# Shaping a minibinder against flavin reductase

The binder covered a patch of flavin reductase where helices, strands and loops meet, a surface that mixes nonpolar side chains with charged ones and exposed backbone.

Target sequence: MSTIEIDTRELRNAFGCFATGITVVTTLDGEGGAVGITANSFSSLSLDPPLVLWSIDKRSTTYPVFATSPHFVVSVLSAEGAPIASRFAMKGGHEIQGERTVPTALGPPTFSDSLAVFECDVFARHEGGDHVIMVGKVRRFTHLPEDDGRDCGPLLYFRGRFGNVTPLTE

Starting 66-residue minibinder: MEEITFEEIAEIFKDEEFREFLEERSDGEFDIVSLVRDYIEEFGEDDDEGFKEFFLEQYEEFLEER

Modelled complex:
Amino acid sequence: MSTIEIDTRELRNAFGCFATGITVVTTLDGEGGAVGITANSFSSLSLDPPLVLWSIDKRSTTYPVFATSPHFVVSVLSAEGAPIASRFAMKGGHEIQGERTVPTALGPPTFSDSLAVFECDVFARHEGGDHVIMVGKVRRFTHLPEDDGRDCGPLLYFRGRFGNVTPLTE
Amino acid sequence: MEEITFEEIAEIFKDEEFREFLEERSDGEFDIVSLVRDYIEEFGEDDDEGFKEFFLEQYEEFLEER
Repeated sequence: MSTIEIDTRELRNAFGCFATGITVVTTLDGEGGAVGITANSFSSLSLDPPLVLWSIDKRSTTYPVFATSPHFVVSVLSAEGAPIASRFAMKGGHEIQGERTVPTALGPPTFSDSLAVFECDVFARHEGGDHVIMVGKVRRFTHLPEDDGRDCGPLLYFRGRFGNVTPLTE
Repeated sequence: MEEITFEEIAEIFKDEEFREFLEERSDGEFDIVSLVRDYIEEFGEDDDEGFKEFFLEQYEEFLEER
């Protein structure tokens, strides 16, 4: 039946052909602080009820916090957020340290330059191999209007690299 | 205090052992070396003090763990 070993490097490269946005997902650590992690697995899921999802690697140093926290906040990054995305994608960079963060009503902070923010109760957690699918019920959200003169477009991830959008002409 | 330049960051980033250090510190599915390289090459502006501070912190940690 199965006679071919999957080349995980090539599989990751194939995943990278599907361009995504970039988010940082935050939560409270239960000790008076907050953590964040960069994710490109964010997706809308449902409008009624209003649900989103993303997935977290069970080997992430932040997984123990997300595994039990009752809330998370998804911050959709603009292209100016590349340094934030890089920092929260690395071990040692997950603690919120007063970068351009702002509080939210649910507690976990967001970033002032976010294109959109989704404040979520955890709705469900589902096993997905080496990841857990985190489903959030949206309690509040915001987004930047298109005519904000400072909107430089979304931060995208394509073939392992950051990018931005180039509109099709006409 | 320490005013690192973009040129110094680019030179430090050429160190293969430092690149391996960064790759080992990835916490997720991102190719950190490629992301940092692309940022340096396309967005490397001297007035991005937040990125410079983050980069220096990683390099100092690398030097301490060598």

All structures and binding outcomes described here came from prediction, and none was measured. Each variant added swaps to the current lead, initially the starting binder, and was compared with it. Swaps were carried forward only when a variant became the lead.

## The binder loop and neighboring helices

Variant 1 combined R25F, E29K, F30M and L35K. In the binder's loop, R25 had hydrogen-bonded to target K91's backbone and E29 to target H131, while F30 nestled against target T38, A39, N40, A89 and Y157. L35, in helix 3, had touched target Y157 and F162. The swaps were expected to hurt. No reliable binding arrangement emerged, so the cause remained unclear.

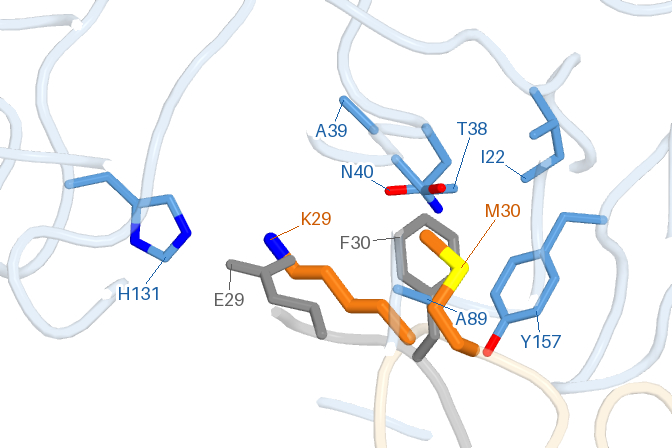
F30M and E29K near target T38, H131 and Y157, with old side chains gray, new ones orange and target residues blue. Here and below, any dashes link polar atoms that lie close in one sampled model; only those that persist from model to model count as bonds in the text.

Variant 2 made D31W, S34D and L35I. D31's backbone had bonded to target Y157, S34 had grazed target G160, and L35 had met target Y157 and F162. This set was predicted to hurt. The binder could not be placed with confidence, leaving no contacts to interpret.

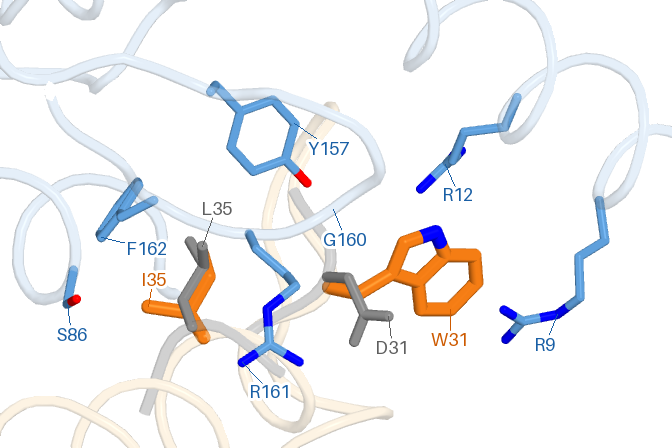
L35I and D31W near target R12, Y157 and F162.

Variant 3 joined D31W with D38N and G50F. D31 had bonded to target Y157, D38 had leaned on target R161, and G50, in helix 4, had no lasting partner. Little change was expected. W31 met target R9, R12 and N13, N38 added a hydrogen bond to target F162's backbone, and F50 reached target P83, I84 and R87. Extra contacts alone evidently guaranteed no gain.

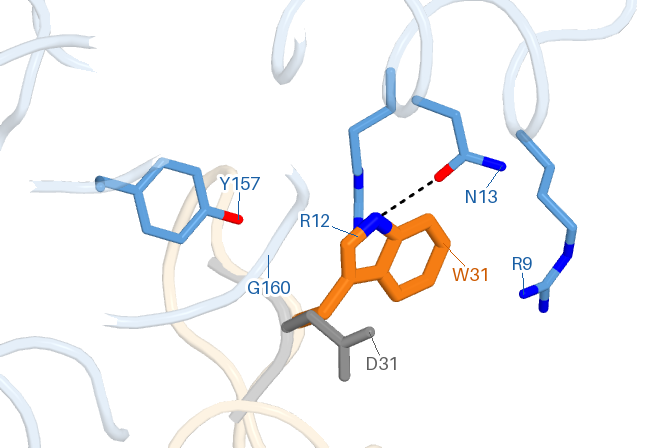
D31W beside target R9, R12 and N13.

Variant 4 carried E29D, D38N, G50F and Q58Y. E29 had contacted target H131, D38 target R161, and Q58, in helix 4, target M90, while G50 lacked a partner. The combination was expected to help and became the current lead. D29 kept the H131 bond despite lying near the like charge of target D57. N38 and F50 behaved much as in variant 3, and Y58 bonded to the backbone of target K91 and G93. Those bonds may have contributed, although no swap was isolated.

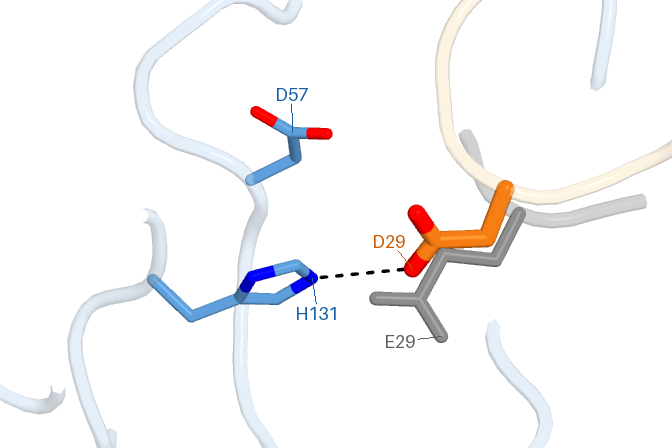
E29D beside target D57 and H131.

Variant 5 introduced F43Y in helix 3 and F54K in helix 4. F43 had only brushed target F162, whereas F54 had rested on target S86, R87 and M90. Predicted to help, this pair entered the current lead. The binder shifted, with Y43 contacting target A82, P83 and F162 and hydrogen-bonding to S86. K54 lay along target M90 and bonded to K91's backbone. Both side chains offer a polar tip on a nonpolar body, which plausibly suited this mixed surface.

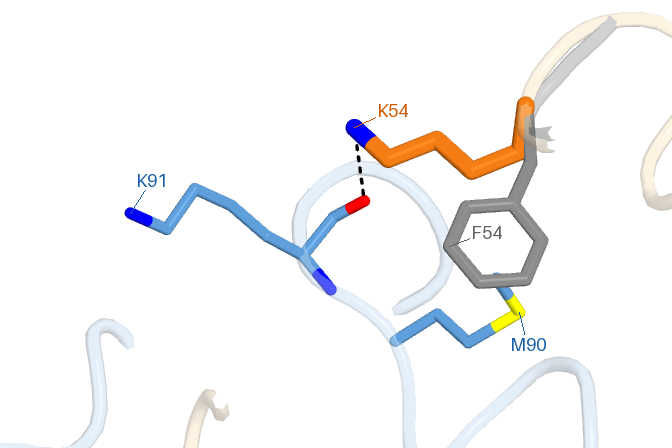
F54K near target M90 and K91, with the old binder overlaid on the new pose.

## Along the target's strands

Variant 6 made L35I, N38S and Y43F. L35 had touched target A89 and M90, N38 had bonded to the backbone of target G160 and F162, and Y43 to target S86. These swaps were expected to hurt considerably. I35 kept its partners, but the shorter S38 and the hydroxyl-free F43 lost those hydrogen bonds, a likely source of the penalty.

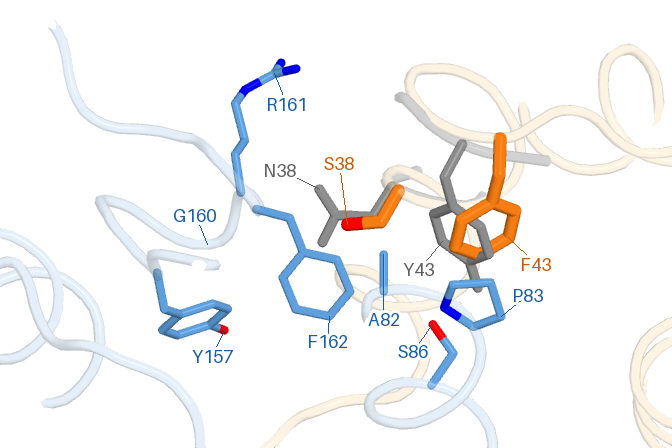
Y43F and N38S near target S86, G160 and F162.

In variant 7, the swaps were D27M, F30V and N38G. Loop residue D27 had skimmed target R59 and K91, F30 had occupied the site beside target Y157, and N38 had held the target backbone. A large loss was predicted, and no dependable pose remained. Removing both an aromatic ring and a hydrogen-bonding amide may have left too little anchorage.

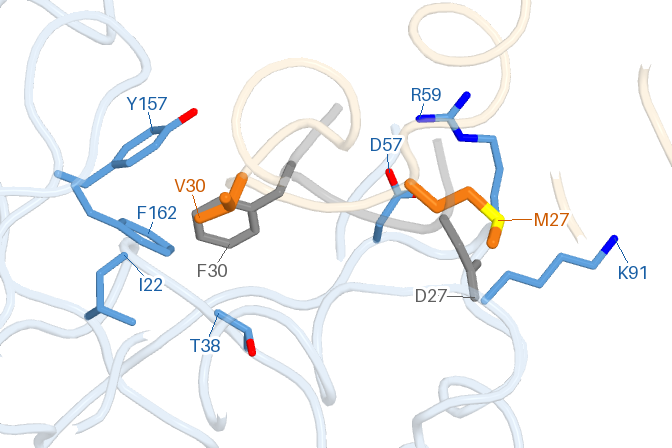
F30V and D27M near target T38, R59, K91 and Y157.

Variant 8 paired R37G with E42I in helix 3, where the old residues had lightly contacted target R161 and F162, respectively. The pair was expected to hurt. I42 settled against F162, but G37 had no partner, and binder L35 and Y43 lost contact with target M90 and F162, respectively. Flexible glycine may have loosened the helix.

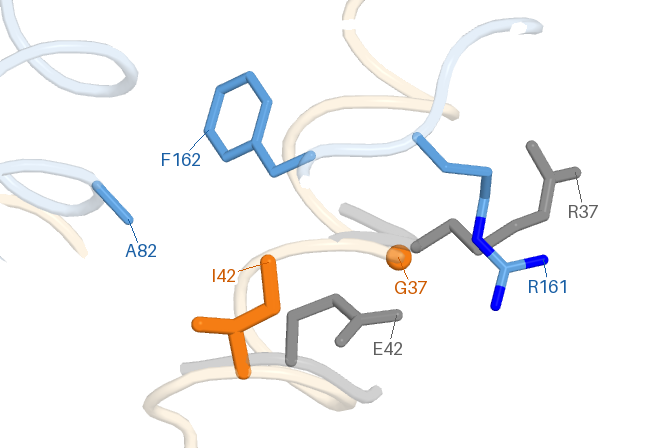
E42I and R37G near target A82, R161 and F162.

Variant 9 combined D31W, S34D and E42I, at positions that had made only glancing contact with target R12, G160 or F162, apart from S34's firmer packing on G160. Together they were expected to help, giving a new current lead. W31 lay against R12, D34 stayed on G160, and I42 packed against F162. Binder E20 and E23, in helix 2, gained salt bridges to target R9 and R12. Better packing and charge pairing probably shared the credit. The result also cast suspicion on L35I in variant 2 and R37G in variant 8, though the contexts differed.

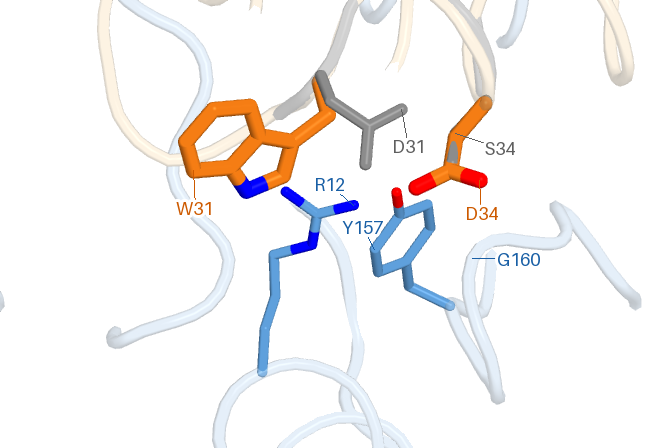
S34D and D31W near target R12, Y157 and G160.

## The target's loops and flanking arginines

Variant 10 made D29N and F50Y. D29 had bonded to target H131 near D57, and F50 had covered target R87, M90, G92 and G93. The prediction was that they would hurt. N29 kept its hydrogen bond, and Y50 bonded to the G92 and G93 backbone but left M90. Binder D27 also lost target T61. These losses perhaps outweighed the relief of charge repulsion.

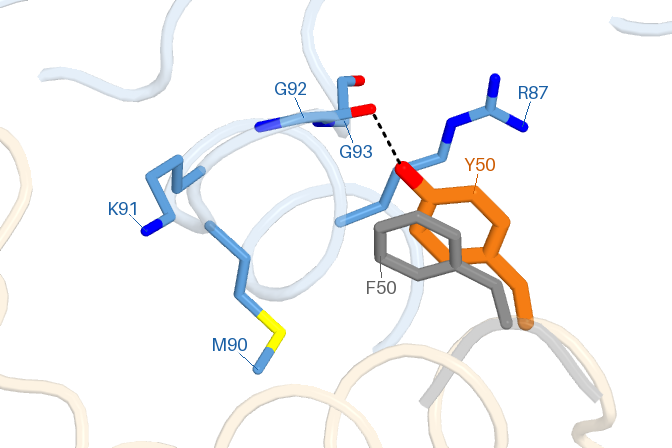
F50Y beside target R87, M90, G92 and G93.

Variant 11 carried E20K, G28P, E41Y and D48N. E20 and helix 3's E41 had formed salt bridges with target R9 and R161, while loop residues G28 and D48 had grazed target D57 and P83. The set was expected to hurt badly. P28 met target R59 and N48 remained marginal, but K20 and Y41 had no steady partners. Losing both bridges was a plausible cause, although others formed, and proline may have constrained the loop.

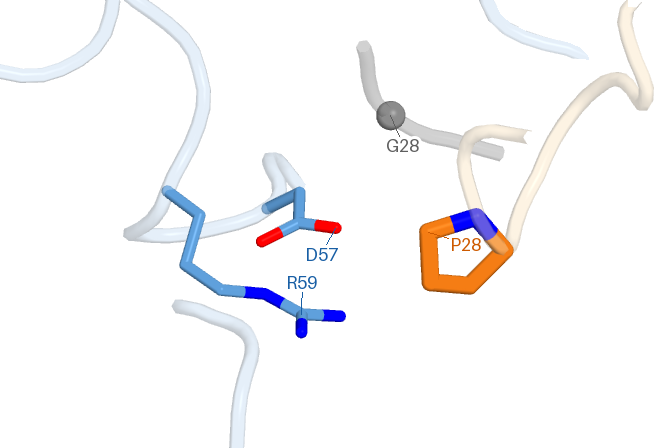
G28P near target D57 and R59, with the old binder overlaid on the new pose.

Variant 12 tried A10K and W31Y. A10, in helix 1, had no regular target contact, and W31 had rested on target R12. Predicted binding stayed about level, and the lead was retained. K10 found no partner and Y31 kept R12, suggesting that either aromatic ring served.

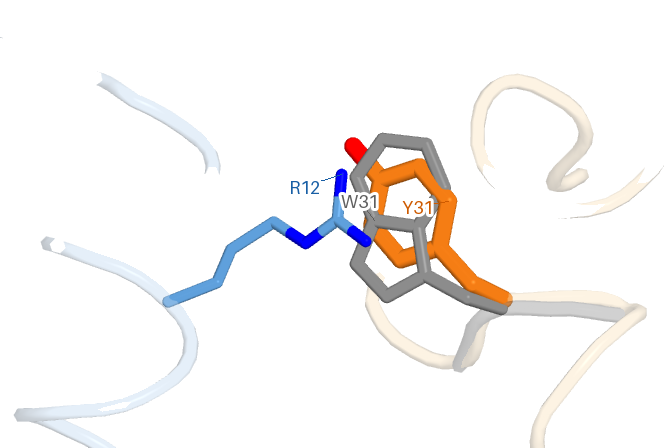
W31Y beside target R12.

## The target's helical face and adjoining strand

Variant 13 combined Y43A and K54R. Y43 had touched target A82, P83, S86 and F162, and K54 target M90 and K91. The changes were expected to hurt. R54 preserved the lysine's contacts, whereas A43 lost S86 and F162, making the missing tyrosine the likelier cause.

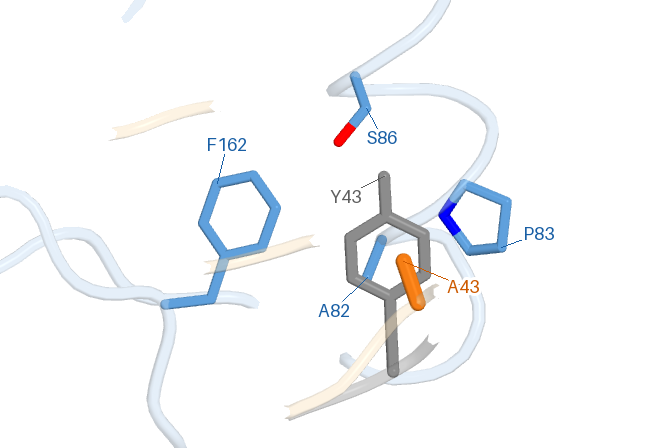
Y43A near target A82, P83, S86 and F162.

Variant 14 made I32L and Y43N in helix 3. I32 had lain on target M90, and Y43 had spanned target P83, S86 and F162. Weaker binding was predicted. L32 retained M90, but N43 made no lasting contact, so polarity without tyrosine's reach seemed insufficient.

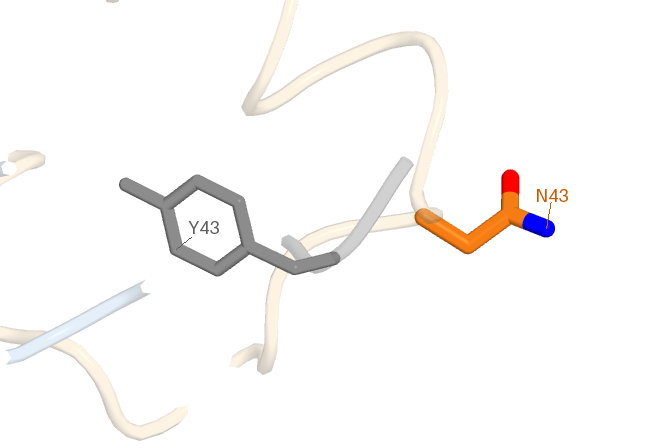
Y43N, with the old binder overlaid on the new pose and no target residue close enough to draw.

Variant 15 brought together E23W, R37Y and N38V. E23 had paired with target R12, R37 had lain against the like-charged target R161, and N38 had bonded to target G160 and F162. This trio was expected to hurt severely. W23 touched only target R9, Y37 had no partner, and V38 merely packed against F162. Lost polar interactions, including binder Y43's bond to target S86, probably mattered.

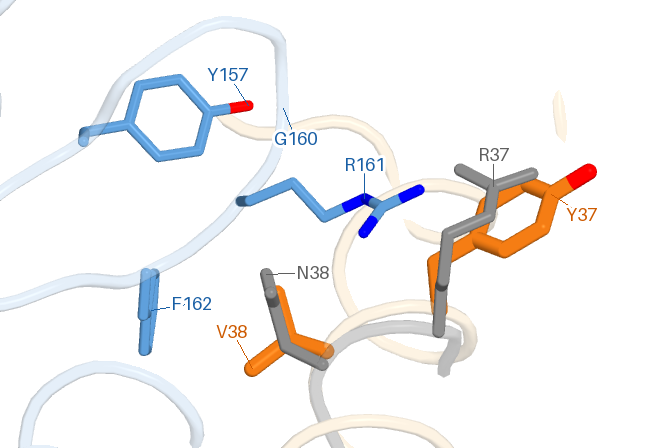
N38V and R37Y near target G160, R161 and F162.

Variant 16 introduced Y43F, F50A and K54F. Y43 had bonded to target S86, F50 had covered target R87, M90, G92 and G93, and K54 had bonded to target K91. Substantial harm was predicted. F43 and F54 still packed but could not make those bonds, and A50 scarcely reached the target. Each loss may have contributed.

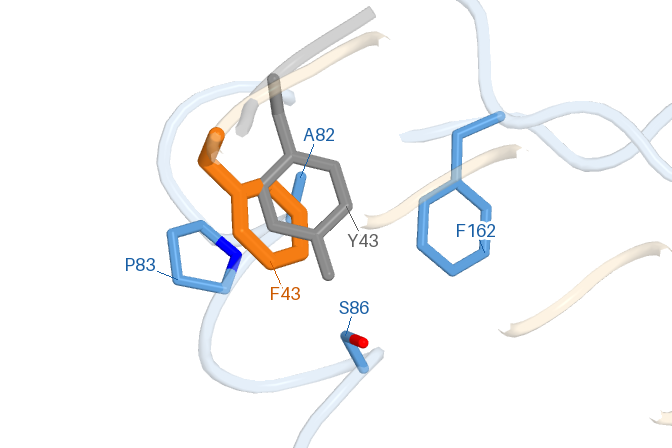
Y43F beside target A82, P83, S86 and F162.

Variant 17 made E23Q, R37M and F50H. E23 had engaged target R9 and R12, R37 target R161, and F50 the patch around target M90. The swaps were expected to hurt greatly. Q23 bonded to R9 but lacked the R12 salt bridge, M37 only brushed R161, and H50 lost M90. Binder E20's bridge also disappeared. Poorer charge pairing and nonpolar packing were plausible explanations.

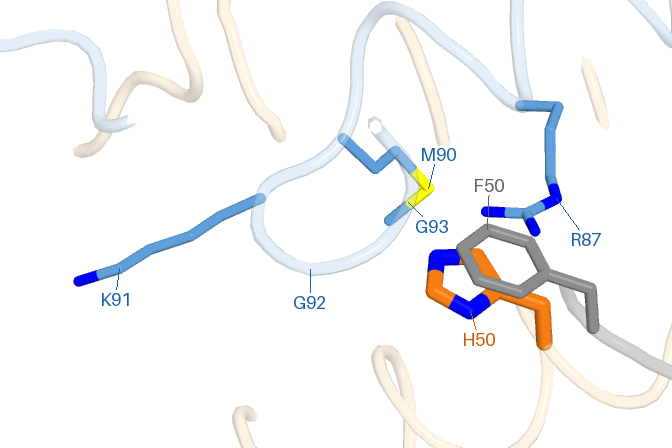
F50H near target R87, M90, G92 and G93.

## The whole interface

Variant 9 was the best design overall and was predicted to bind far better than the start. It carried E29D, D31W, S34D, D38N, E42I, F43Y, G50F, F54K and Q58Y.

Final sequence: MEEITFEEIAEIFKDEEFREFLEERSDGDFWIVDLVRNYIEIYGEDDDEFFKEKFLEYYEEFLEER

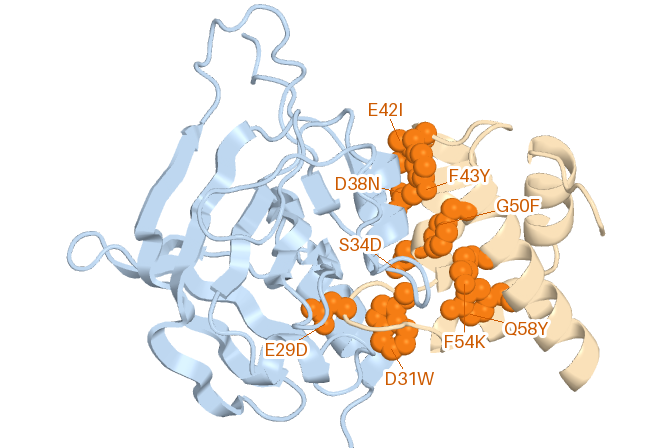
The final complex, with the target pale blue, the binder pale orange and side chains that differ from the start as orange spheres.

The predictions favored nonpolar packing interleaved with hydrogen bonds. Binder F30 occupied the site beside target Y157, I42 met target F162, and I32, L35, F50 and F51 surrounded target M90. The preferred polar groups were a tyrosine at binder position 43 for target S86, an asparagine at 38 for the backbone of target G160 and F162, and a long basic side chain at 54 for target K91's backbone. Acids at binder positions 20, 23, 24 and 41 matched target R9, R12 and R161, while D27 and D29 bonded to target T61 and H131. Position 31 accepted tryptophan or tyrosine.

The predictions disfavored variants that replaced binder F30, L35, N38, Y43 or F50, removed the arginine-facing acids, or put glycine into helix 3. Because every variant changed several residues, these preferences remained inferences from combinations.